Replacements in a minibinder against a Propionibacteriaceae flavin reductase

Target, flavin reductase from Propionibacteriaceae: MTIHDEHPFATPEPDRDPLRRLRGRLAAPVTVWTTGSGAGREGWTVSSMLIADGAAPGASGRPAEVLGLLDEESELVDALRRTGTVSVNLLPAGQEPLAEAFARTMPAPGGPFRMGEWRDTEWGPRLAGVPWLGARVIGEPTYAGWALLVRAAIEQLDVAGAEPAIHLRGQYLDPSVLSKP

Starting binder: MRWELTLEKFDNGDSVEYKIEYTIYDDDDDDDDDDDDYPTDYFGRRFPSLSRFLTAVRLVLQGLAKL

Backbone model:
């Protein structure tokens, strides 16, 4: 069964399930979630994610969280179970080949980490020049439909970088065209 | 190290598909002198869109050239 070949940014096939068509109408972030370091790096493109507000890193109280729906059979989930930490990288318009390489819908000979400039961090590889957060996984993943829900407490973040893209109906949109100079 | 790349077009009358497939081999130096390369990477995918297929071809050639 290769339901896992379905890239969240792929154009839907003509006979697709109505639920998947409805999901395509939800504007989605374009992100790459990464973990591990060196030869043990893993990464996967994630479009179904949320940020829940909470206490700032290092402050007392319930921490802010990032939540994401990951494919149960993805190597990212297995890696997260081992590492317990994750980086989330928000991709701008123009990085479609990188997003699709990490979604495994486009080829990346030698691995997708050869695309772009990555620096290892305590939470996993971080892509240069984009907004980023590092987080620590909370508990075990739980099922949400056929996906696994991963929650992670945000420990560090940097909002600087290129404006993140939006994915909608199979297209990568650059919201900077909506901004005034 | 060496690689093999296969590009195919399937024209079925009502539809066209394009396939890209590559395998990367690691050249281990073994003592038995046969050329048993060890496959270290594989990708294979069919694309119904010529545009997406050409993008994939470009990415493969650029990536393989840099290995």
């Amino acid at each position: 069964m290769t339901i896992h070949d379905e890239h969240p940014f792929a154009t839907p096939e003509p006979d697709r399930d109505p639920l998947r068509r409805l999901r395509g109408r939800l504007a989605a972030p374009v992100t790459v979630w990464t973990t591990g370091s060196g030869a043990g790096r893993e990464g996967w493109t994630v479009s179904s994610m949320l940020i829940a507000d909470g206490a700032a890193p290092g402050a007392s109280g319930r921490p802010a969280e990032v939540l994401g729906l990951l494919d149960e059979e993805s190597e990212l989930v297995d890696a997260l179970r081992r590492t317990g930490t994750v980086s989330v990288n928000l991709l701008p318009a123009g990085q479609e080949p990188l997003a699709e390489a990490f979604a495994r819908t486009m080829p990346a000979p030698g691995g997708p980490f050869r695309m772009g400039e990555w620096r290892d961090t305590e939470w996993g590889p971080r892509l240069a020049g984009v907004p980023w957060l590092g987080a620590r996984v909370i508990g075990e993943p739980t099922y949400a439909g056929w996906a696994l829900l991963v929650r992670a407490a945000i420990e560090q973040l940097d909002v600087a970088g290129a404006e993140p893209a939006i994915h909608l109906r199979g297209q990568y949109l650059d919201p900077s065209v909506l901004s005034k100079p | 190290m060496r690689w093999e790349l296969t590009l195919e077009k399937f024209d079925n009358g009502d539809s066209v598909e394009y396939k890209i497939e590559y395998t990367i081999y690691d050249d281990d130096d073994d003592d038995d002198d046969d050329d048993d390369d060890y496959p270290t990477d594989y990708f294979g995918r069919r694309f119904p869109s010529l545009s997406r297929f050409l993008t994939a071809v470009r990415l493969v050639l650029q990536g393989l050239a840099k290995l």

All structures and outcomes here were computed rather than measured, with each sequence change judged by how a prediction rated the resulting interface.

1. F47L+L67K gave a large predicted loss against the starting design, which served as the first reference. The binder's Phe47, on its third strand, had rested against target Met106, while its C-terminal Leu67 lay against target Pro109 and Arg114. The variant could not be placed on the target with confidence. Leucine lacks the flat face of a ring, and lysine brought a positive charge to a position near the target's arginine, so either replacement could have been responsible. Neither was kept.

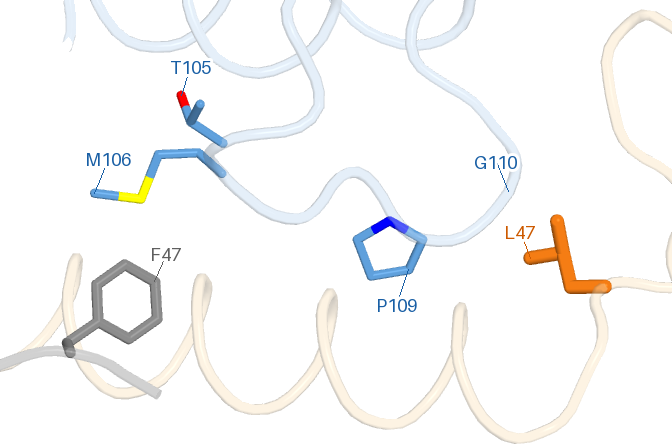
F47L laid onto the reference pose near target Thr105, Met106, Pro109 and Gly110, with the old side chain in gray, the new one in orange and target residues in blue. These views use one predicted model apiece and draw its polar contacts as dashes; the description keeps to bonds found in a majority of the models.

2. F47M was strongly disfavored by the calculation and again left no reliable pose. Methionine is hydrophobic and roughly as large as phenylalanine, so oily bulk at binder position 47 was apparently not enough. Aromatic rings pack well against methionine sulfur, and the inference was that target Met106 suited a rigid ring better than a flexible chain. Phe47 stayed.

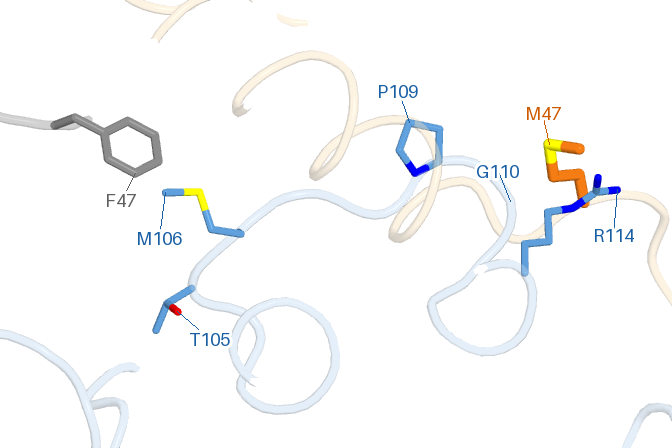
F47M laid onto the reference pose, with target Thr105, Met106, Pro109, Gly110 and Arg114.

3. R45F+F47Y produced a clear predicted gain and became the reference. In a shifted pose, the binder's Tyr47 still lay against target Met106, but it also packed against target Thr105 and formed a hydrogen bond to that residue's backbone. Tyrosine preserves the ring and adds a hydroxyl, which suits a loop with exposed backbone groups. Nearby on the same binder strand, Phe45 took over Arg45's contact with target Thr105, substituting a nonpolar face for a long, charged chain. Because the replacements came together, the gain could not be assigned to either.

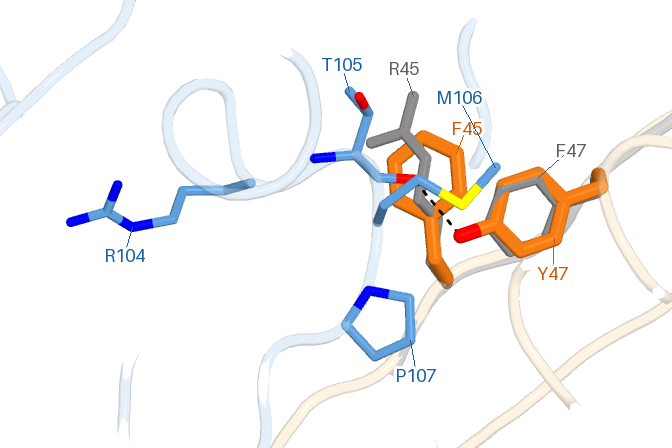
R45F+F47Y, with the old binder laid onto the new pose, beside target Arg104, Thr105, Met106 and Pro107.

4. With E21Q+L64Q, the predicted loss was large and the reference stood. The binder's Glu21, on the second strand, had made no consistent contact with the target, whereas Leu64 on the helix had packed against target Pro109. The variant had no dependable pose. A polar amide is a poor substitute for leucine against a proline ring, which made L64Q the likelier cause, although it was not tested alone.

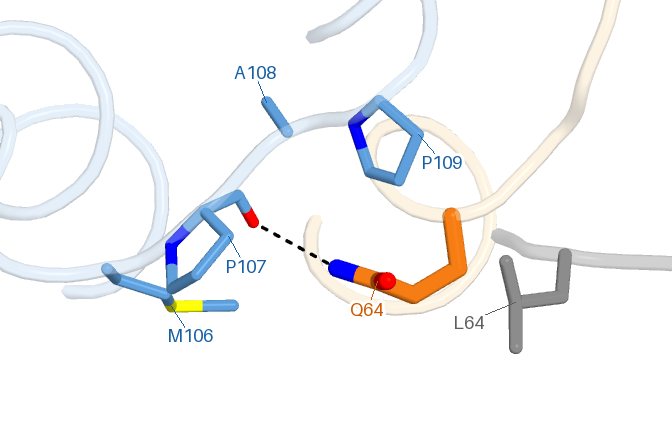
L64Q beside target Met106, Pro107, Ala108 and Pro109.

5. L59W+L64Y was heavily disfavored and was dropped. In the reference, the binder's Leu59 touched target Pro97, Met106 and Pro107, and Leu64 met target Pro109. With large aromatic side chains at both helix positions, the calculation found no convincing arrangement of the complex. The rings may have been too bulky for spaces that leucine already filled, though the pair did not show whether one or both were at fault.

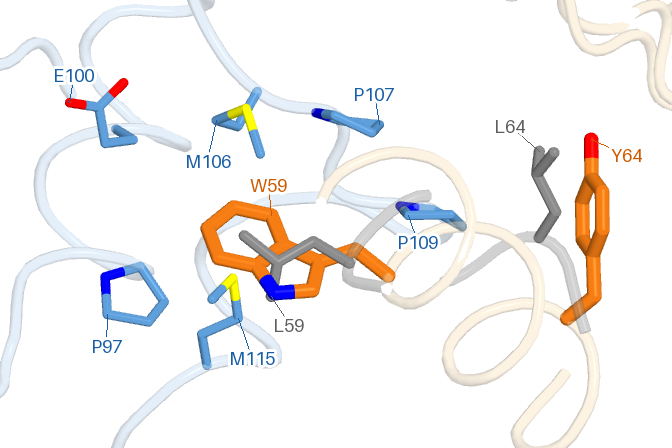
L59W+L64Y among target Pro97, Glu100, Met106, Pro107, Pro109 and Met115.

6. V60A was plainly favored by the calculation and was carried forward as the reference. Like the valine before it, Ala60 on the binder's helix packed against target Pro107, but the pose moved. Binder Tyr22 now reached Pro107, and binder Phe45 gained the target's Met106 and Pro107 as binder Phe43 lost them. The smaller side chain may have let the target loop settle more comfortably between helix and sheet. Alanine also suits a helix better than branched valine does, which could have contributed.

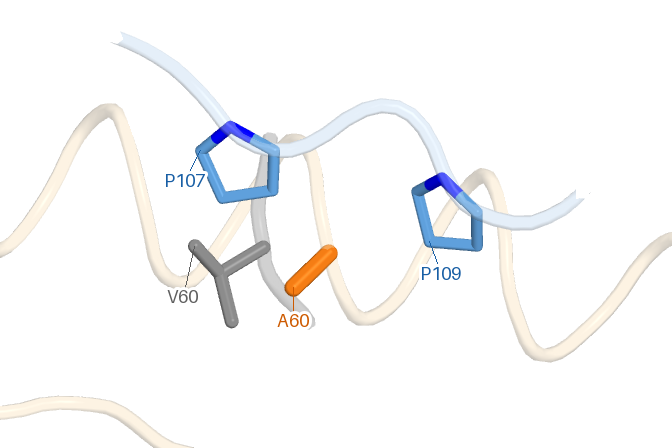
V60A next to target Pro107 and Pro109.

7. G44V+A60Q brought a large predicted loss, so the reference was retained. Gly44, on the binder's third strand, had only grazed target Thr2, while Ala60 had sat against target Pro107. No trustworthy pose emerged for the variant. A long, polar glutamine probably fitted poorly where alanine had outperformed valine. However, replacing glycine with valine also adds bulk and restricts the backbone, and these effects were not separated.

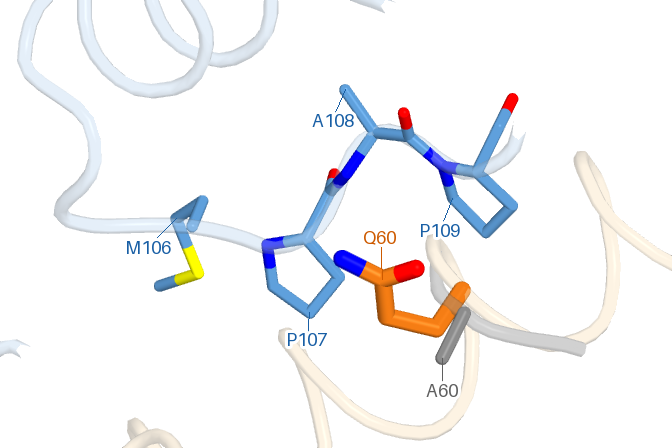
A60Q laid onto the reference pose, with target Met106, Pro107, Ala108 and Pro109.

8. For A56L, the calculation returned a large predicted loss. Ala56, a helical turn from Ala60 in the binder, had touched target Pro107, and leucine reached both Pro107 and Met106. That extra contact came with a shift in pose: binder Phe45 lost both of these target residues, binder Tyr47 lost Met106, and binder Phe43 returned to Met106 and Pro107. The larger side chain seemed to displace the target loop from its better aromatic partners, showing how a residue can touch more of the target while the interface as a whole suffers. Ala56 was kept.

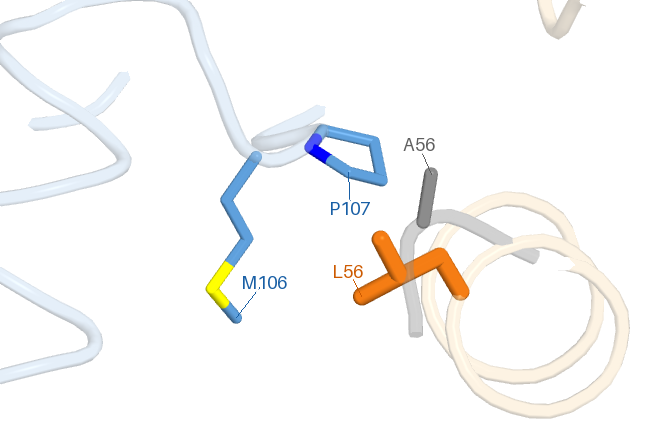
A56L against target Met106 and Pro107.

9. D41E+F43Q was clearly favored, and this variant became the reference. Neither Asp41 nor Phe43, both on the binder's third strand, had held a steady contact in the previous reference. Glu41, longer than aspartate by a methylene group, formed a hydrogen bond to the backbone of target Gly110, and Gln43 formed one to target His4. Glycine leaves its backbone accessible, and histidine pairs readily with an amide, so both polar side chains suited this edge of the site. Their separate contributions remained unknown.

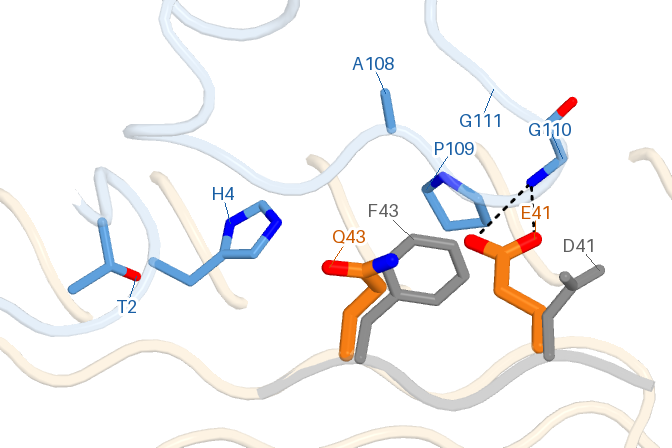
D41E+F43Q with target Thr2, His4, Ala108, Pro109, Gly110 and Gly111.

10. Q43K left the prediction essentially unchanged and was not adopted. The binder's Gln43 had been hydrogen-bonded to target His4, while lysine found no lasting partner. Losing that bond at no evident cost suggested that it was dispensable. This hinted that the preceding gain owed more to Glu41 or to the removal of Phe43, without establishing either explanation.

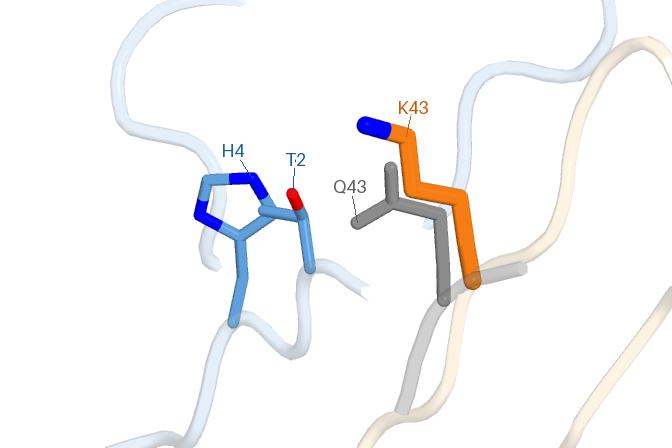
Q43K near target Thr2 and His4.

11. E17Y+Y22V yielded neither a predicted gain nor a loss, and the reference stayed. Both positions lie on the binder's second strand, where residue 17 made no steady target contact as either glutamate or tyrosine. Tyr22 had packed against target Pro109, whereas the shorter valine only brushed Pro107 and Pro109. Meanwhile, binder Gln43 switched its hydrogen bond from target His4 to the backbone of target Ala108. The ring at position 22 therefore appeared nonessential, although the new bond might have offset its removal.

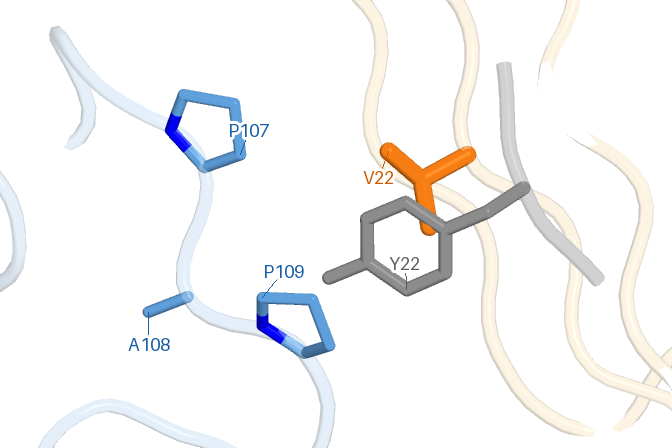
Y22V beside target Pro107, Ala108 and Pro109.

12. The calculation was indifferent to D35S+K66N. Position 35, in the binder's acidic loop, had no regular contact with the target before or after. At the end of the binder's helix, Lys66 had made only glancing contact with target Arg114, and Asn66 formed a hydrogen bond to it through the binder's backbone. Such a bond does not require an asparagine side chain, and neither it nor the removal of a positive charge near the arginine brought a visible benefit. Both replacements were set aside.

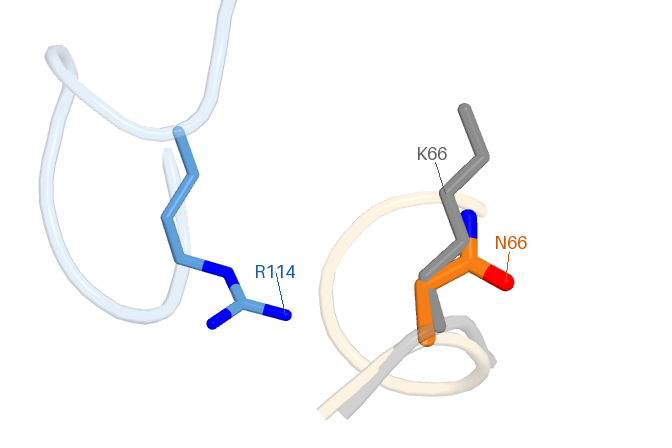
K66N next to target Arg114.

13. Y42Q+K66N came out about level with the reference, which was kept. Binder Asn66 repeated its backbone hydrogen bond to target Arg114. On the binder's third strand, Tyr42 had lacked a stable target contact, but Gln42 packed against target Met1 and made a backbone-to-backbone hydrogen bond with target Thr2. Chain ends are often mobile, which may explain why engaging the target's N-terminus added nothing detectable.

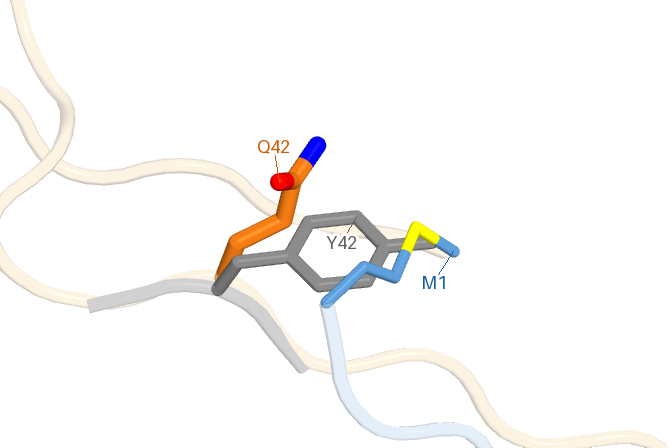
Y42Q beside target Met1.

14. Y42Q alone was also neutral in the calculation and was not retained. This time the binder's Gln42, like the tyrosine it replaced, had no persistent contact with the target. Its earlier contacts with target Met1 and Thr2 thus looked like an incidental arrangement of the terminus. The outcome was similar with or without them.

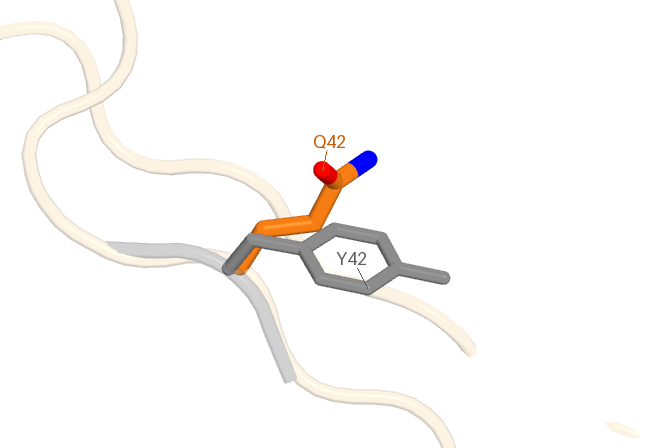
Y42Q, with no target residue close enough to be drawn.

15. P48S+T55M made no appreciable difference to the prediction, leaving the reference in place. Binder position 48, in the loop just after the third strand, had no steady target contact as proline or serine. On the helix, Thr55 had packed against target Met106, and the longer methionine kept that contact while extending to target Pro97. Binder Gly44 also gained a backbone-to-backbone hydrogen bond with target Thr2. Position 55 seemed to have room for a larger, flexible side chain, but the added contacts gave no net advantage.

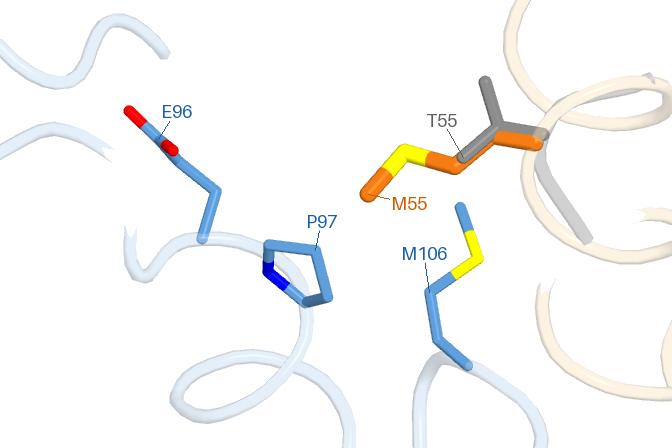
T55M with target Glu96, Pro97 and Met106.

16. P48S by itself was neither favored nor disfavored, and it was not carried forward. Where the binder's Pro48 had made no consistent contact, serine formed a hydrogen bond to target His7. The backbone bond between binder Gly44 and target Thr2 appeared again, so it did not require Met55. Once more, added bonds to the target's N-terminal segment failed to yield a predicted gain.

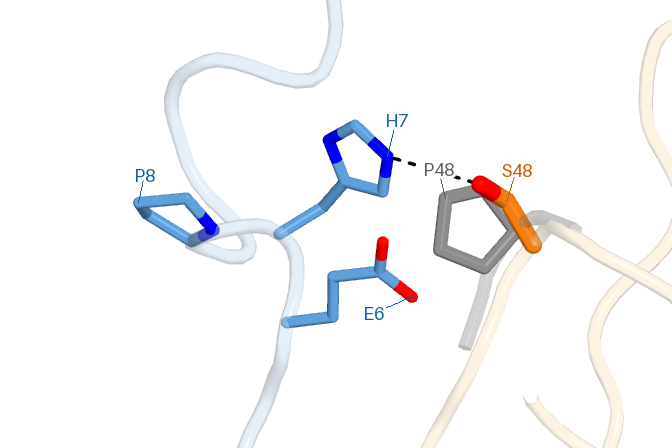
P48S near target Glu6, His7 and Pro8.

17. With D14E+P48S, the predicted result again matched the reference. D14E lengthened an acidic side chain in a binder loop, with no regular target contact in either form. Binder Ser48 did not hold its bond to target His7 here, suggesting that this interaction was marginal. Neither replacement was kept.

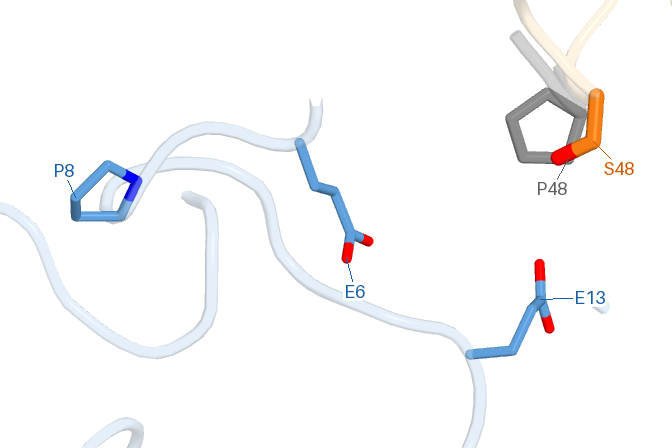
P48S with target Glu6, Pro8 and Glu13.

The best design overall was variant 9, which carried D41E+F43Q+R45F+F47Y+V60A. It represented a large predicted gain over the starting binder, and its interface was modelled with confidence.

Final binder: MRWELTLEKFDNGDSVEYKIEYTIYDDDDDDDDDDDDYPTEYQGFRYPSLSRFLTAVRLALQGLAKL

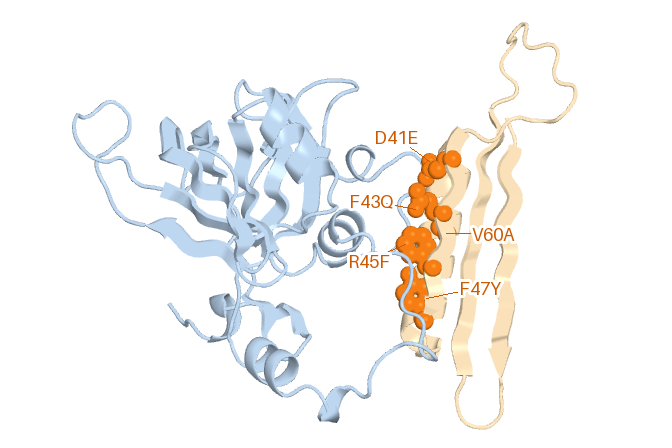
The whole final complex, with the target in pale blue, the binder in pale orange and side chains that differ from the start as orange spheres.

The predictions favor a binder that surrounds the target loop from Thr105 to Gly110 with closely fitted, mostly nonpolar side chains. On the sheet side, they favor aromatic rings: binder Phe45 against target His4, Thr105, Met106 and Pro107, and binder Tyr47 against Met106 with a hydrogen bond to the Thr105 backbone. On the helix, they favor small residues at binder positions 56 and 60, where alanine leaves room for target Pro107. Leucines at binder positions 59, 64 and 67 cover target Pro97, Met106, Pro109 and Arg114 and are best retained, though each was changed only alongside another residue. Binder Ile24 against target Pro109, and binder Arg52, which packs against Met106 and forms a salt bridge with target Glu100, were present at both start and finish but were never tested.

At the edge of the site, the calculation favors the polar binder pair of Glu41, which reaches the target's Gly110 backbone, and Gln43, although lysine served about as well at 43. Binder positions 22, 42, 48, 55 and 66 tolerated the replacements tried, and extra hydrogen bonds to the target's N-terminal segment or Arg114 offered no predicted gain on this design. The clearest things to avoid are a nonaromatic chain at binder position 47 and added bulk at 56 or 60. On the weaker evidence of paired replacements, the predictions also argue against large rings at 59 and 64, glutamine at 64, lysine at 67 and valine at 44.